The target is hemagglutinin/amebocyte aggregation factor from Limulus polyphemus: WVNDWDGALNFQCQLKDSIKTISSIHSNHHEDRRWNFGCERTLRDPSCYFTNYVNDWDKLLHFTCKSGEAIAGFNSYHDNRREDRRWKIYCCKDKNKCTDYRTCAWTGYVNSWDGDLHYTVPKDYVLTGVISEHDNHREDRRWKFQHCRLKNC

The starting design is an 81-residue minibinder: QTPKEEFLEEVKEKLKEMLGENFDKVKIAKAKYEDGKLTLVVVEYFPNSNVYIYFKYIFEKDEDGEPVPIDMDSESVENKN

Folding the sequences together gives this model.
Amino acid sequence: WVNDWDGALNFQCQLKDSIKTISSIHSNHHEDRRWNFGCERTLRDPSCYFTNYVNDWDKLLHFTCKSGEAIAGFNSYHDNRREDRRWKIYCCKDKNKCTDYRTCAWTGYVNSWDGDLHYTVPKDYVLTGVISEHDNHREDRRWKFQHCRLKNC
Amino acid sequence: QTPKEEFLEEVKEKLKEMLGENFDKVKIAKAKYEDGKLTLVVVEYFPNSNVYIYFKYIFEKDEDGEPVPIDMDSESVENKN
């Protein structure tokens, strides 16, 4: 796991890699999640950056990287009072690539409230976007992911 | 039935592939056909957050006459009511 309960999360794939797998478990006691990520070599000549925080406390997270970018990491911290996390996204732009919009798809919710999360990016795709909704009663989030292929431009 | 109406129905089928199970949760907010391009805006409501997400797509026909998205964007708007 890349974070402790209630602890900060900072994860970046190695250069030229992007996120392949996402795993998470929830604790009712901590009212938080621990995360793990897998990476895959998907990029040839990337230039990468972290966004600023893409969500407010307890509010919907809705973010997509720009055309030709893949998500290659995450940064997050937990607030014990709000029992939620704010997130930054690590986007990598591959030189001479753009998003093949024909291939883009959103998942439905990949986890149940309080449930384990396991997601694998389909072969030859990259992770490009996230949607996450918080529930104040359950003190947890459910997640949807967007994946697309990149193409030469 | 007009070519515009036919293209709109073809685009809806493509959008169903792109959204999967989320297709049943969106409504068409706008459809505008101009210069061989269809601008389509669909909206999903997120009740726990009281937020709308608007998904905007621009479609045109490819070499084989199939609808293809050439642009995508999205925007979140809080419902004040």
């Amino acid at each position: 796991w890349v974070n402790d309960w209630d602890g900060a999360l900072n994860f970046q794939c190695q250069l030229k890699d992007s996120i392949k797998t996402i795993s998470s478990i929830h604790s009712n006691h901590h009212e938080d999640r621990r995360w793990n990520f897998g990476c895959e070599r998907t990029l040839r000549d990337p230039s990468c950056y972290f966004t600023n925080y893409v969500n407010d406390w307890d509010k919907l997270l809705h973010f997509t990287c720009k055309s030709g970018e893949a998500i290659a990491g995450f940064n997050s911290y937990h607030d014990n009072r709000r029992e939620d996390r704010r997130w930054k996204i690590y986007c990598c732009k591959d030189k001479n690539k753009c998003t093949d919009y024909r291939t883009c798809a959103w998942t439905g919710y990949v986890n149940s409230w309080d449930g384990d999360l396991h997601y694998t990016v389909p072969k030859d795709y990259v992770l490009t976007g996230v949607i996450s909704e918080h529930d104040n009663h359950r003190e947890d989030r459910r997640w949807k992911f967007q994946h697309c292929r990149l193409k030469n431009c | 039935q007009t070519p515009k109406e036919e293209f709109l129905e073809e685009v809806k089928e493509k959008l169903k592939e792109m959204l999967g199970e989320n297709f049943d949760k969106v409504k068409i907010a706008k459809a505008k056909y101009e210069d061989g391009k269809l601008t389509l805006v669909v909206v999903e409501y997120f009740p726990n957050s009281n937020v709308y997400i608007y998904f905007k797509y621009i479609f045109e026909k490819d070499e084989d006459g199939e609808p293809v998205p050439i642009d995508m964007d999205s925007e979140s708007v809080e419902n004040k009511n």

At the site, the binder's strands cover the target's Leu60, His62, Trp106 and Ile131 and reach its Tyr101 and Arg102. The binder's helices meet the target's backbone at Trp106 and Thr107, while the target's Lys59, Glu133 and Lys144 offer charged partners. All structures and outcomes here are computed, not measured, and reflect how a structure prediction model rates each variant's interface. Each round edits the parent, the best design so far.

Round 1. Binder Pro69 rests against the target's Tyr101 and Arg102. What does changing proline 69 to phenylalanine do?

Prediction: The variant ranks worse, and the model cannot place it with confidence. Proline's compact, rigid ring may fit where a large aromatic one does not.

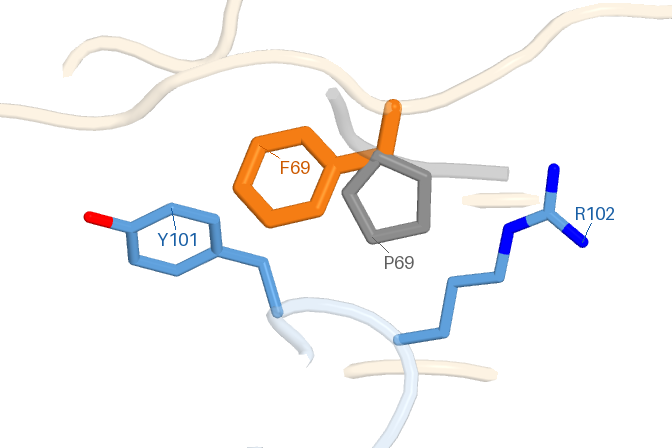
Proline 69 (gray, old) to phenylalanine (orange, new), with the target's Tyr101 and Arg102 in blue. These views use one predicted model apiece and draw its polar contacts as dashes; the description keeps to bonds found in a majority of the models.

Round 2. Asn48, in a binder loop, touches the target's Glu133 and hydrogen-bonds to it through the loop's backbone. How does asparagine 48 to histidine fare?

Prediction: It is predicted to bind better and becomes the parent. His48 keeps both contacts and also reaches the target's Trp113, though binder Ser76 loses its hydrogen bond to the target's His62. The added ring contact may explain the gain.

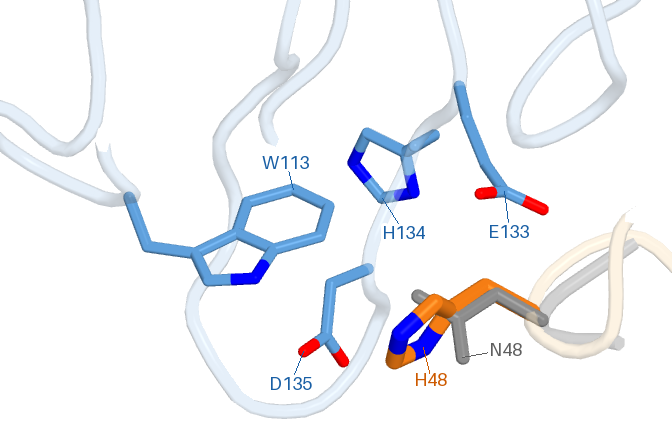
Asparagine 48 to histidine, near the target's Trp113 and Glu133.

Round 3. Leu40, on the binder's second strand, has no consistent contact with the target. Does leucine 40 to valine matter?

Prediction: The design ranks slightly better, and the edit is kept. Valine makes no lasting contact either, so the interface does not explain the gain.

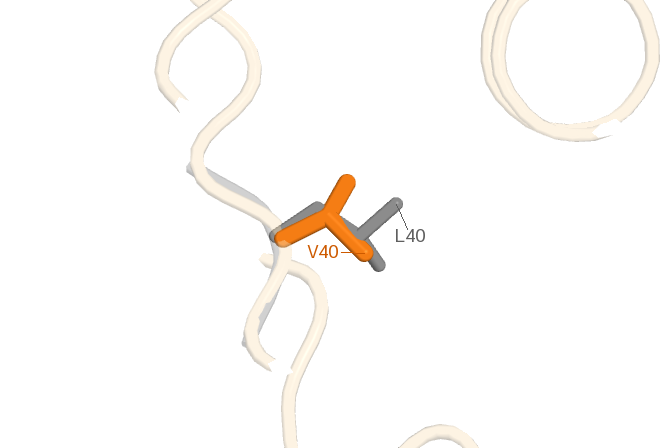
Leucine 40 to valine, with no target residue near enough to draw.

Round 4. Met18, in the binder's first helix, shares a backbone-to-backbone hydrogen bond with the target's Trp106. What follows from methionine 18 to phenylalanine?

Prediction: The edit is predicted to be harmful, and no reliable pose emerges. A stiff ring may lack room where a flexible chain fits.

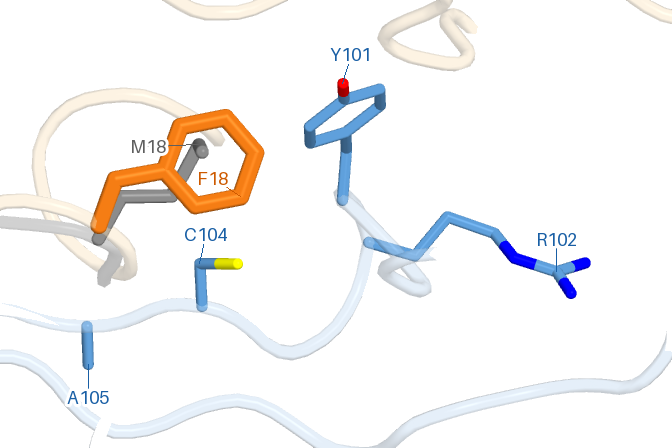
Methionine 18 to phenylalanine, beside the target's Tyr101, Arg102 and Cys104.

Round 5. At the same binder position, bonded to the backbone of the target's Trp106, what about methionine 18 to glutamate?

Prediction: This variant is far less likely to bind, by the model, and its placement is uncertain. A negative charge may be poorly tolerated beside the target's backbone carbonyls.

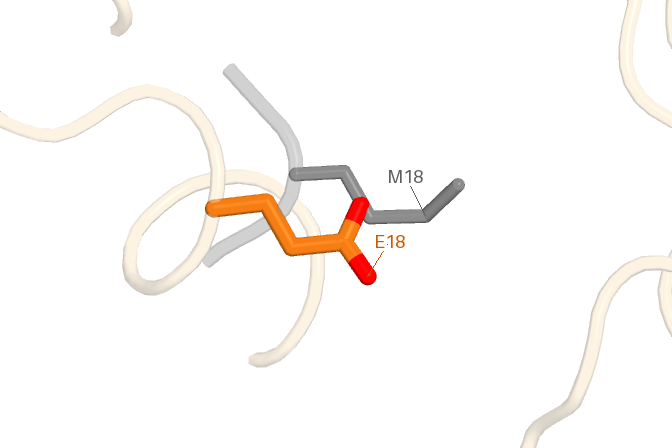
Methionine 18 to glutamate, with the parent overlaid on the variant's pose and no target residue within drawing range.

Round 6. In the current parent, binder His48 touches the target's Trp113, Glu133 and Asp135. What happens on changing histidine 48 back to asparagine?

Prediction: The ranking barely moves, and His48 stays. Asn48 touches only Glu133, keeping the backbone hydrogen bond. This casts doubt on the Trp113 contact as the reason for the earlier gain.

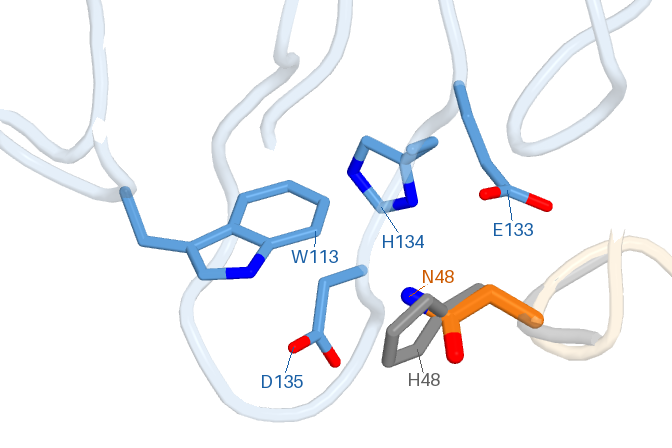
Histidine 48 to asparagine, with the target's Trp113, Glu133 and Asp135.

Round 7. The binder's loop residue Ser49 touches the target's Leu60 and hydrogen-bonds to its Glu133 through both backbone and side chain. How does serine 49 to methionine turn out?

Prediction: It is predicted to bind worse, with no dependable pose. Losing the hydroxyl that serves the target's carboxylate is a likely cause, and the extra bulk may add to it.

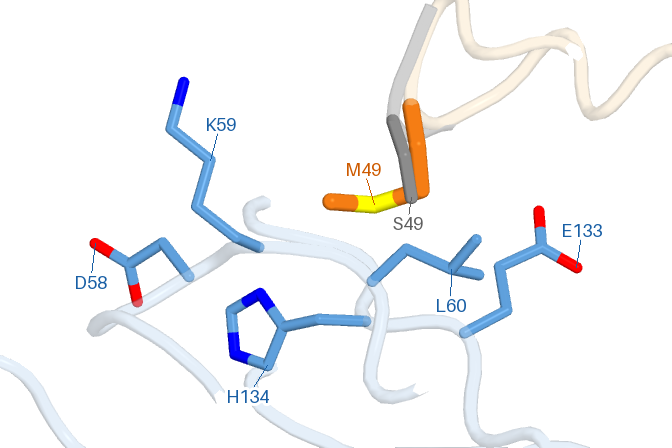
Serine 49 to methionine, near the target's Leu60 and Glu133.

Round 8. Asn22, in the binder's second helix, hydrogen-bonds to the target's Lys144 and Thr107 backbone. What is the effect of asparagine 22 to glutamate?

Prediction: The modelled interaction gets weaker. Glu22 forms a salt bridge with Lys144, but the bond to Thr107 disappears, as does the one between binder Met18 and the target's Trp106. Glutamate cannot donate a hydrogen bond as an amide can, and the charge pair apparently does not compensate.

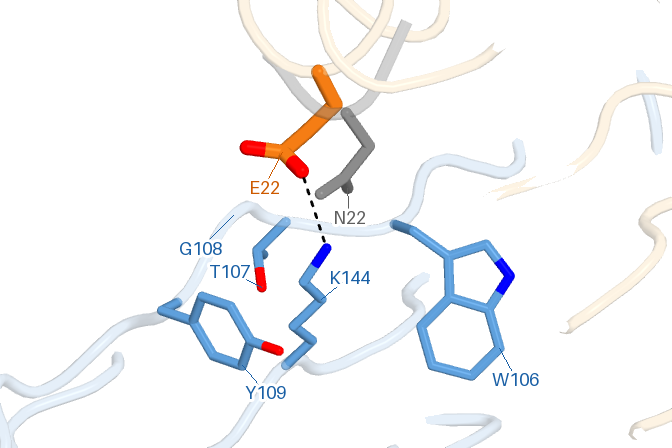
Asparagine 22 to glutamate, with the target's Thr107, Gly108 and Lys144.

Round 9. Binder His48 lies against the target's Trp113, Glu133 and Asp135. Where does histidine 48 to glutamate lead?

Prediction: The edit is predicted to be harmless, but is not kept. Glu48 still meets Trp113 and Glu133, despite the like charge of Asp135 nearby. All three residues tried here make the backbone hydrogen bond to Glu133, which may matter more than the side chain.

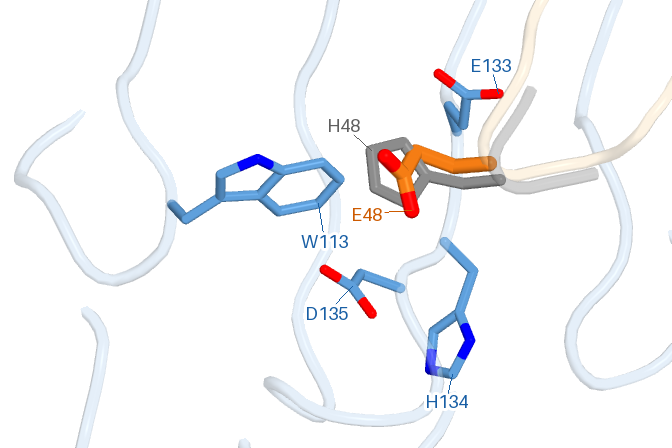
Histidine 48 to glutamate, beside the target's Trp113, Glu133 and Asp135.

Round 10. Binder Met18 holds the target's Trp106 backbone to backbone. What does methionine 18 to glutamine bring?

Prediction: The modelled interaction gets stronger, giving a new parent. Gln18 keeps that bond, leans on the target's Cys104 and hydrogen-bonds to the target's backbone at Tyr101 and Cys104. Its slim, neutral side chain can donate to carbonyls, which plausibly sets it apart from methionine, phenylalanine and glutamate.

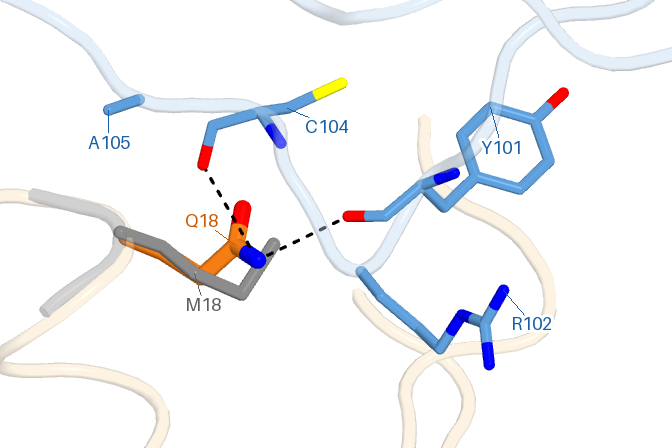
Methionine 18 to glutamine, with the target's Tyr101 and Cys104.

Round 11. Ser74, on the binder's fourth strand, hydrogen-bonds to the target's His62. How does the model judge serine 74 to tyrosine?

Prediction: It ranks far worse. Tyr74 touches the target's His62, Thr64 and Trp106 and bonds to its Gln146, but gives up the hydrogen bond to His62. Despite the added contacts, the large ring may disturb how the strand sits.

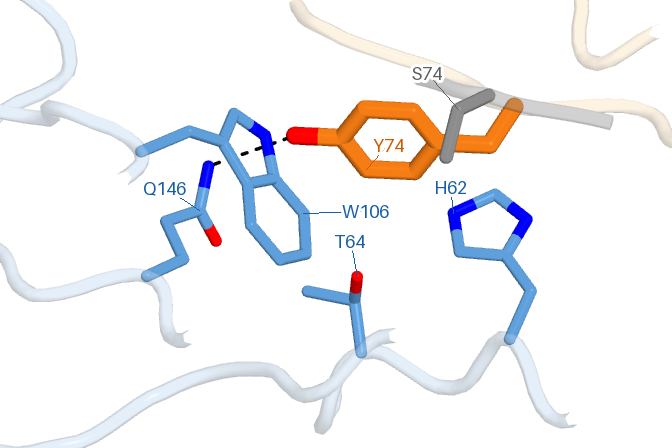
Serine 74 to tyrosine, among the target's His62, Thr64, Trp106 and Gln146.

Round 12. Tyr57, on the binder's third strand, only grazes the target's Trp106. What comes of tyrosine 57 to phenylalanine?

Prediction: Binding becomes less likely, by the model. Phe57 has no persistent target contact. The hydroxyl may support the binder's own structure, but the contacts leave the cause unclear.

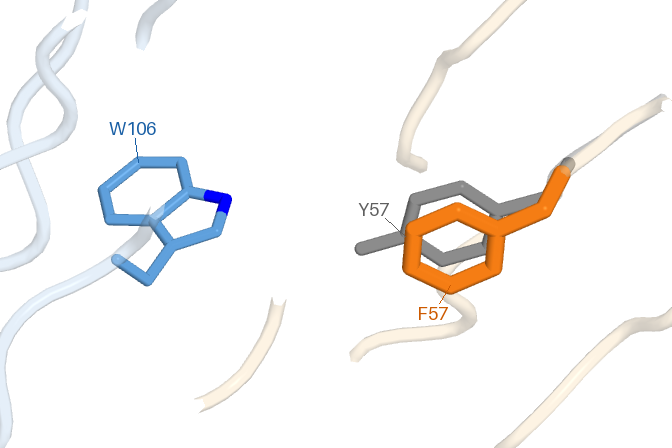
Tyrosine 57 to phenylalanine, near the target's Trp106.

Round 13. Val51, also on the binder's third strand, sits against the target's Leu60. What does valine 51 to alanine do?

Prediction: The edit is predicted to be helpful and is carried forward. Ala51 still touches Leu60, binder Ser76 regains its hydrogen bond to the target's His62, and binder Glu78 settles against the target's Lys59. A smaller side chain may let the neighbouring strand come closer.

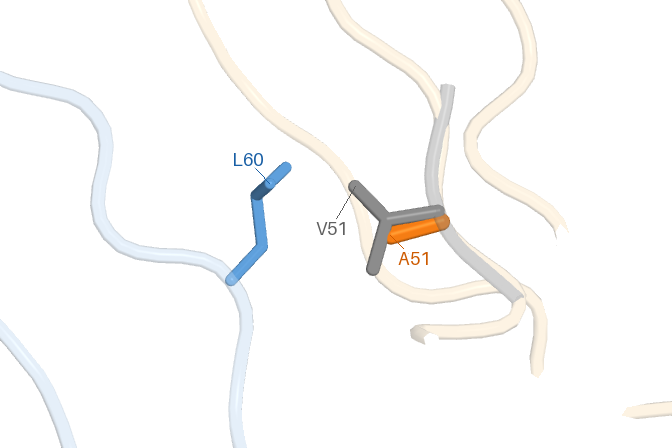
Valine 51 to alanine, beside the target's Leu60.

Round 14. Val68, on the binder's fourth strand, contacts the target's Arg102. How does valine 68 to tyrosine compare?

Prediction: It ranks about level with the parent, which stands. Tyr68 meets the same arginine, suggesting that the larger ring finds room but little to gain.

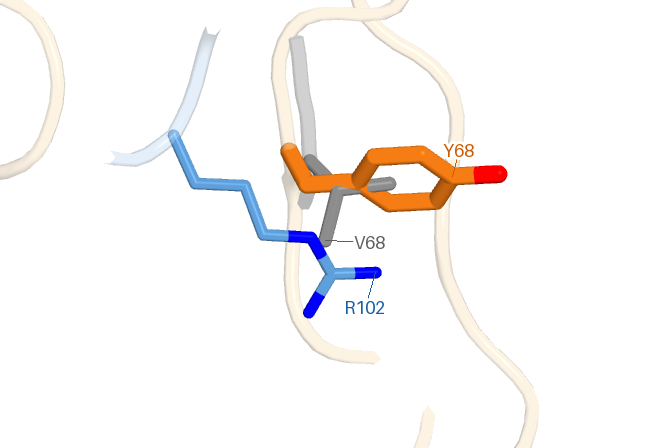
Valine 68 to tyrosine, with the target's Arg102.

Round 15. Glu75, on that same binder strand, just brushes the target's His62. Does glutamate 75 to isoleucine make a difference?

Prediction: The modelled interaction is essentially unchanged, and Glu75 stays. Isoleucine is just as marginal at the interface, which probably explains the tolerance.

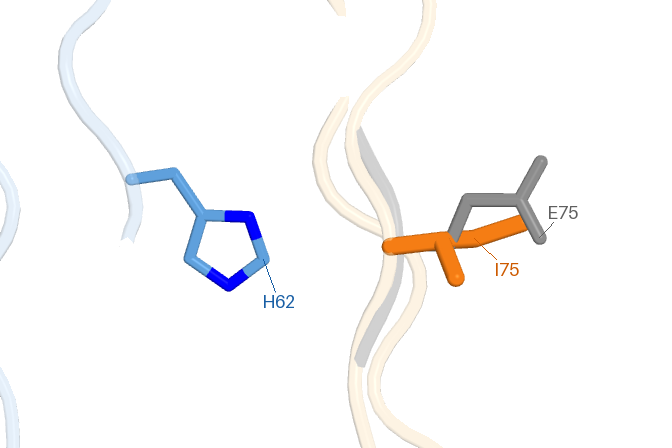
Glutamate 75 to isoleucine, near the target's His62.

Round 16. Asp71, also on the binder's fourth strand, makes glancing contact with the target's Tyr101. What about aspartate 71 to methionine?

Prediction: It is predicted to bind about as well, and the parent is retained. Met71 also hardly reaches Tyr101, so this side chain seems to contribute little.

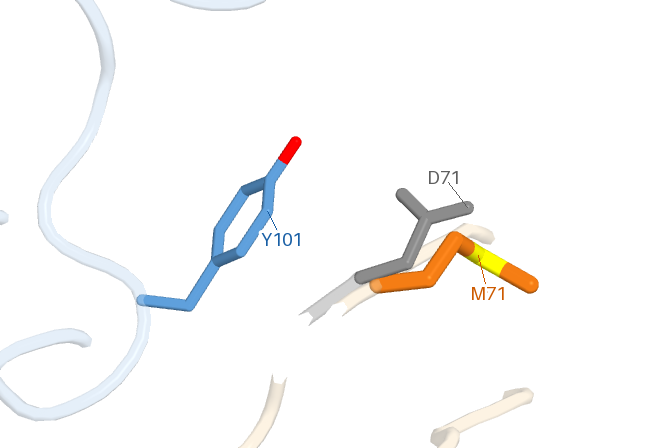
Aspartate 71 to methionine, beside the target's Tyr101.

The best design carries methionine 18 to glutamine, leucine 40 to valine, asparagine 48 to histidine and valine 51 to alanine. It ranks far better than the start, with a moderately confident predicted interface.

Its sequence is: QTPKEEFLEEVKEKLKEQLGENFDKVKIAKAKYEDGKLTVVVVEYFPHSNAYIYFKYIFEKDEDGEPVPIDMDSESVENKN

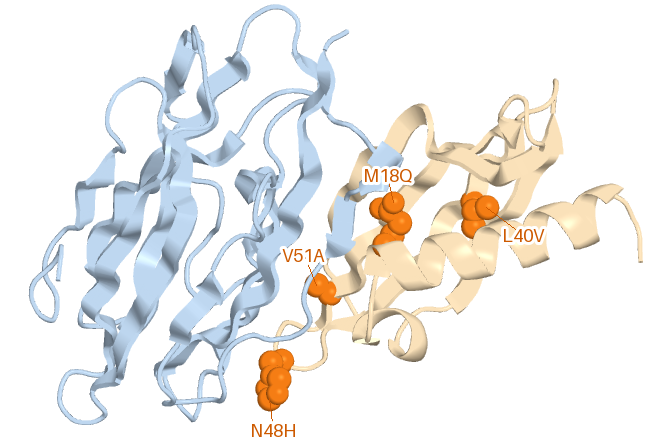
The final complex, with the target pale blue, the binder pale orange and the changed side chains as orange spheres.

Against this target, the predictions favor neutral amides at binder positions 18 and 22, where they hydrogen-bond to the target's backbone. They favor serines at 49 and 74, facing the target's Glu133 and His62, and compact residues at 51 and 69, namely alanine and proline. Binder Phe46, Ile53, Phe55 and Met72 supply hydrophobic contact, and Glu44 and Glu78 pair with target lysines, though none of these was varied. Binder positions 48, 68, 71 and 75 appear tolerant. The edits to avoid, by the model, are bulky replacements at 18, 49, 69 and 74, glutamate at 18 or 22, and removal of the hydroxyl from binder Tyr57.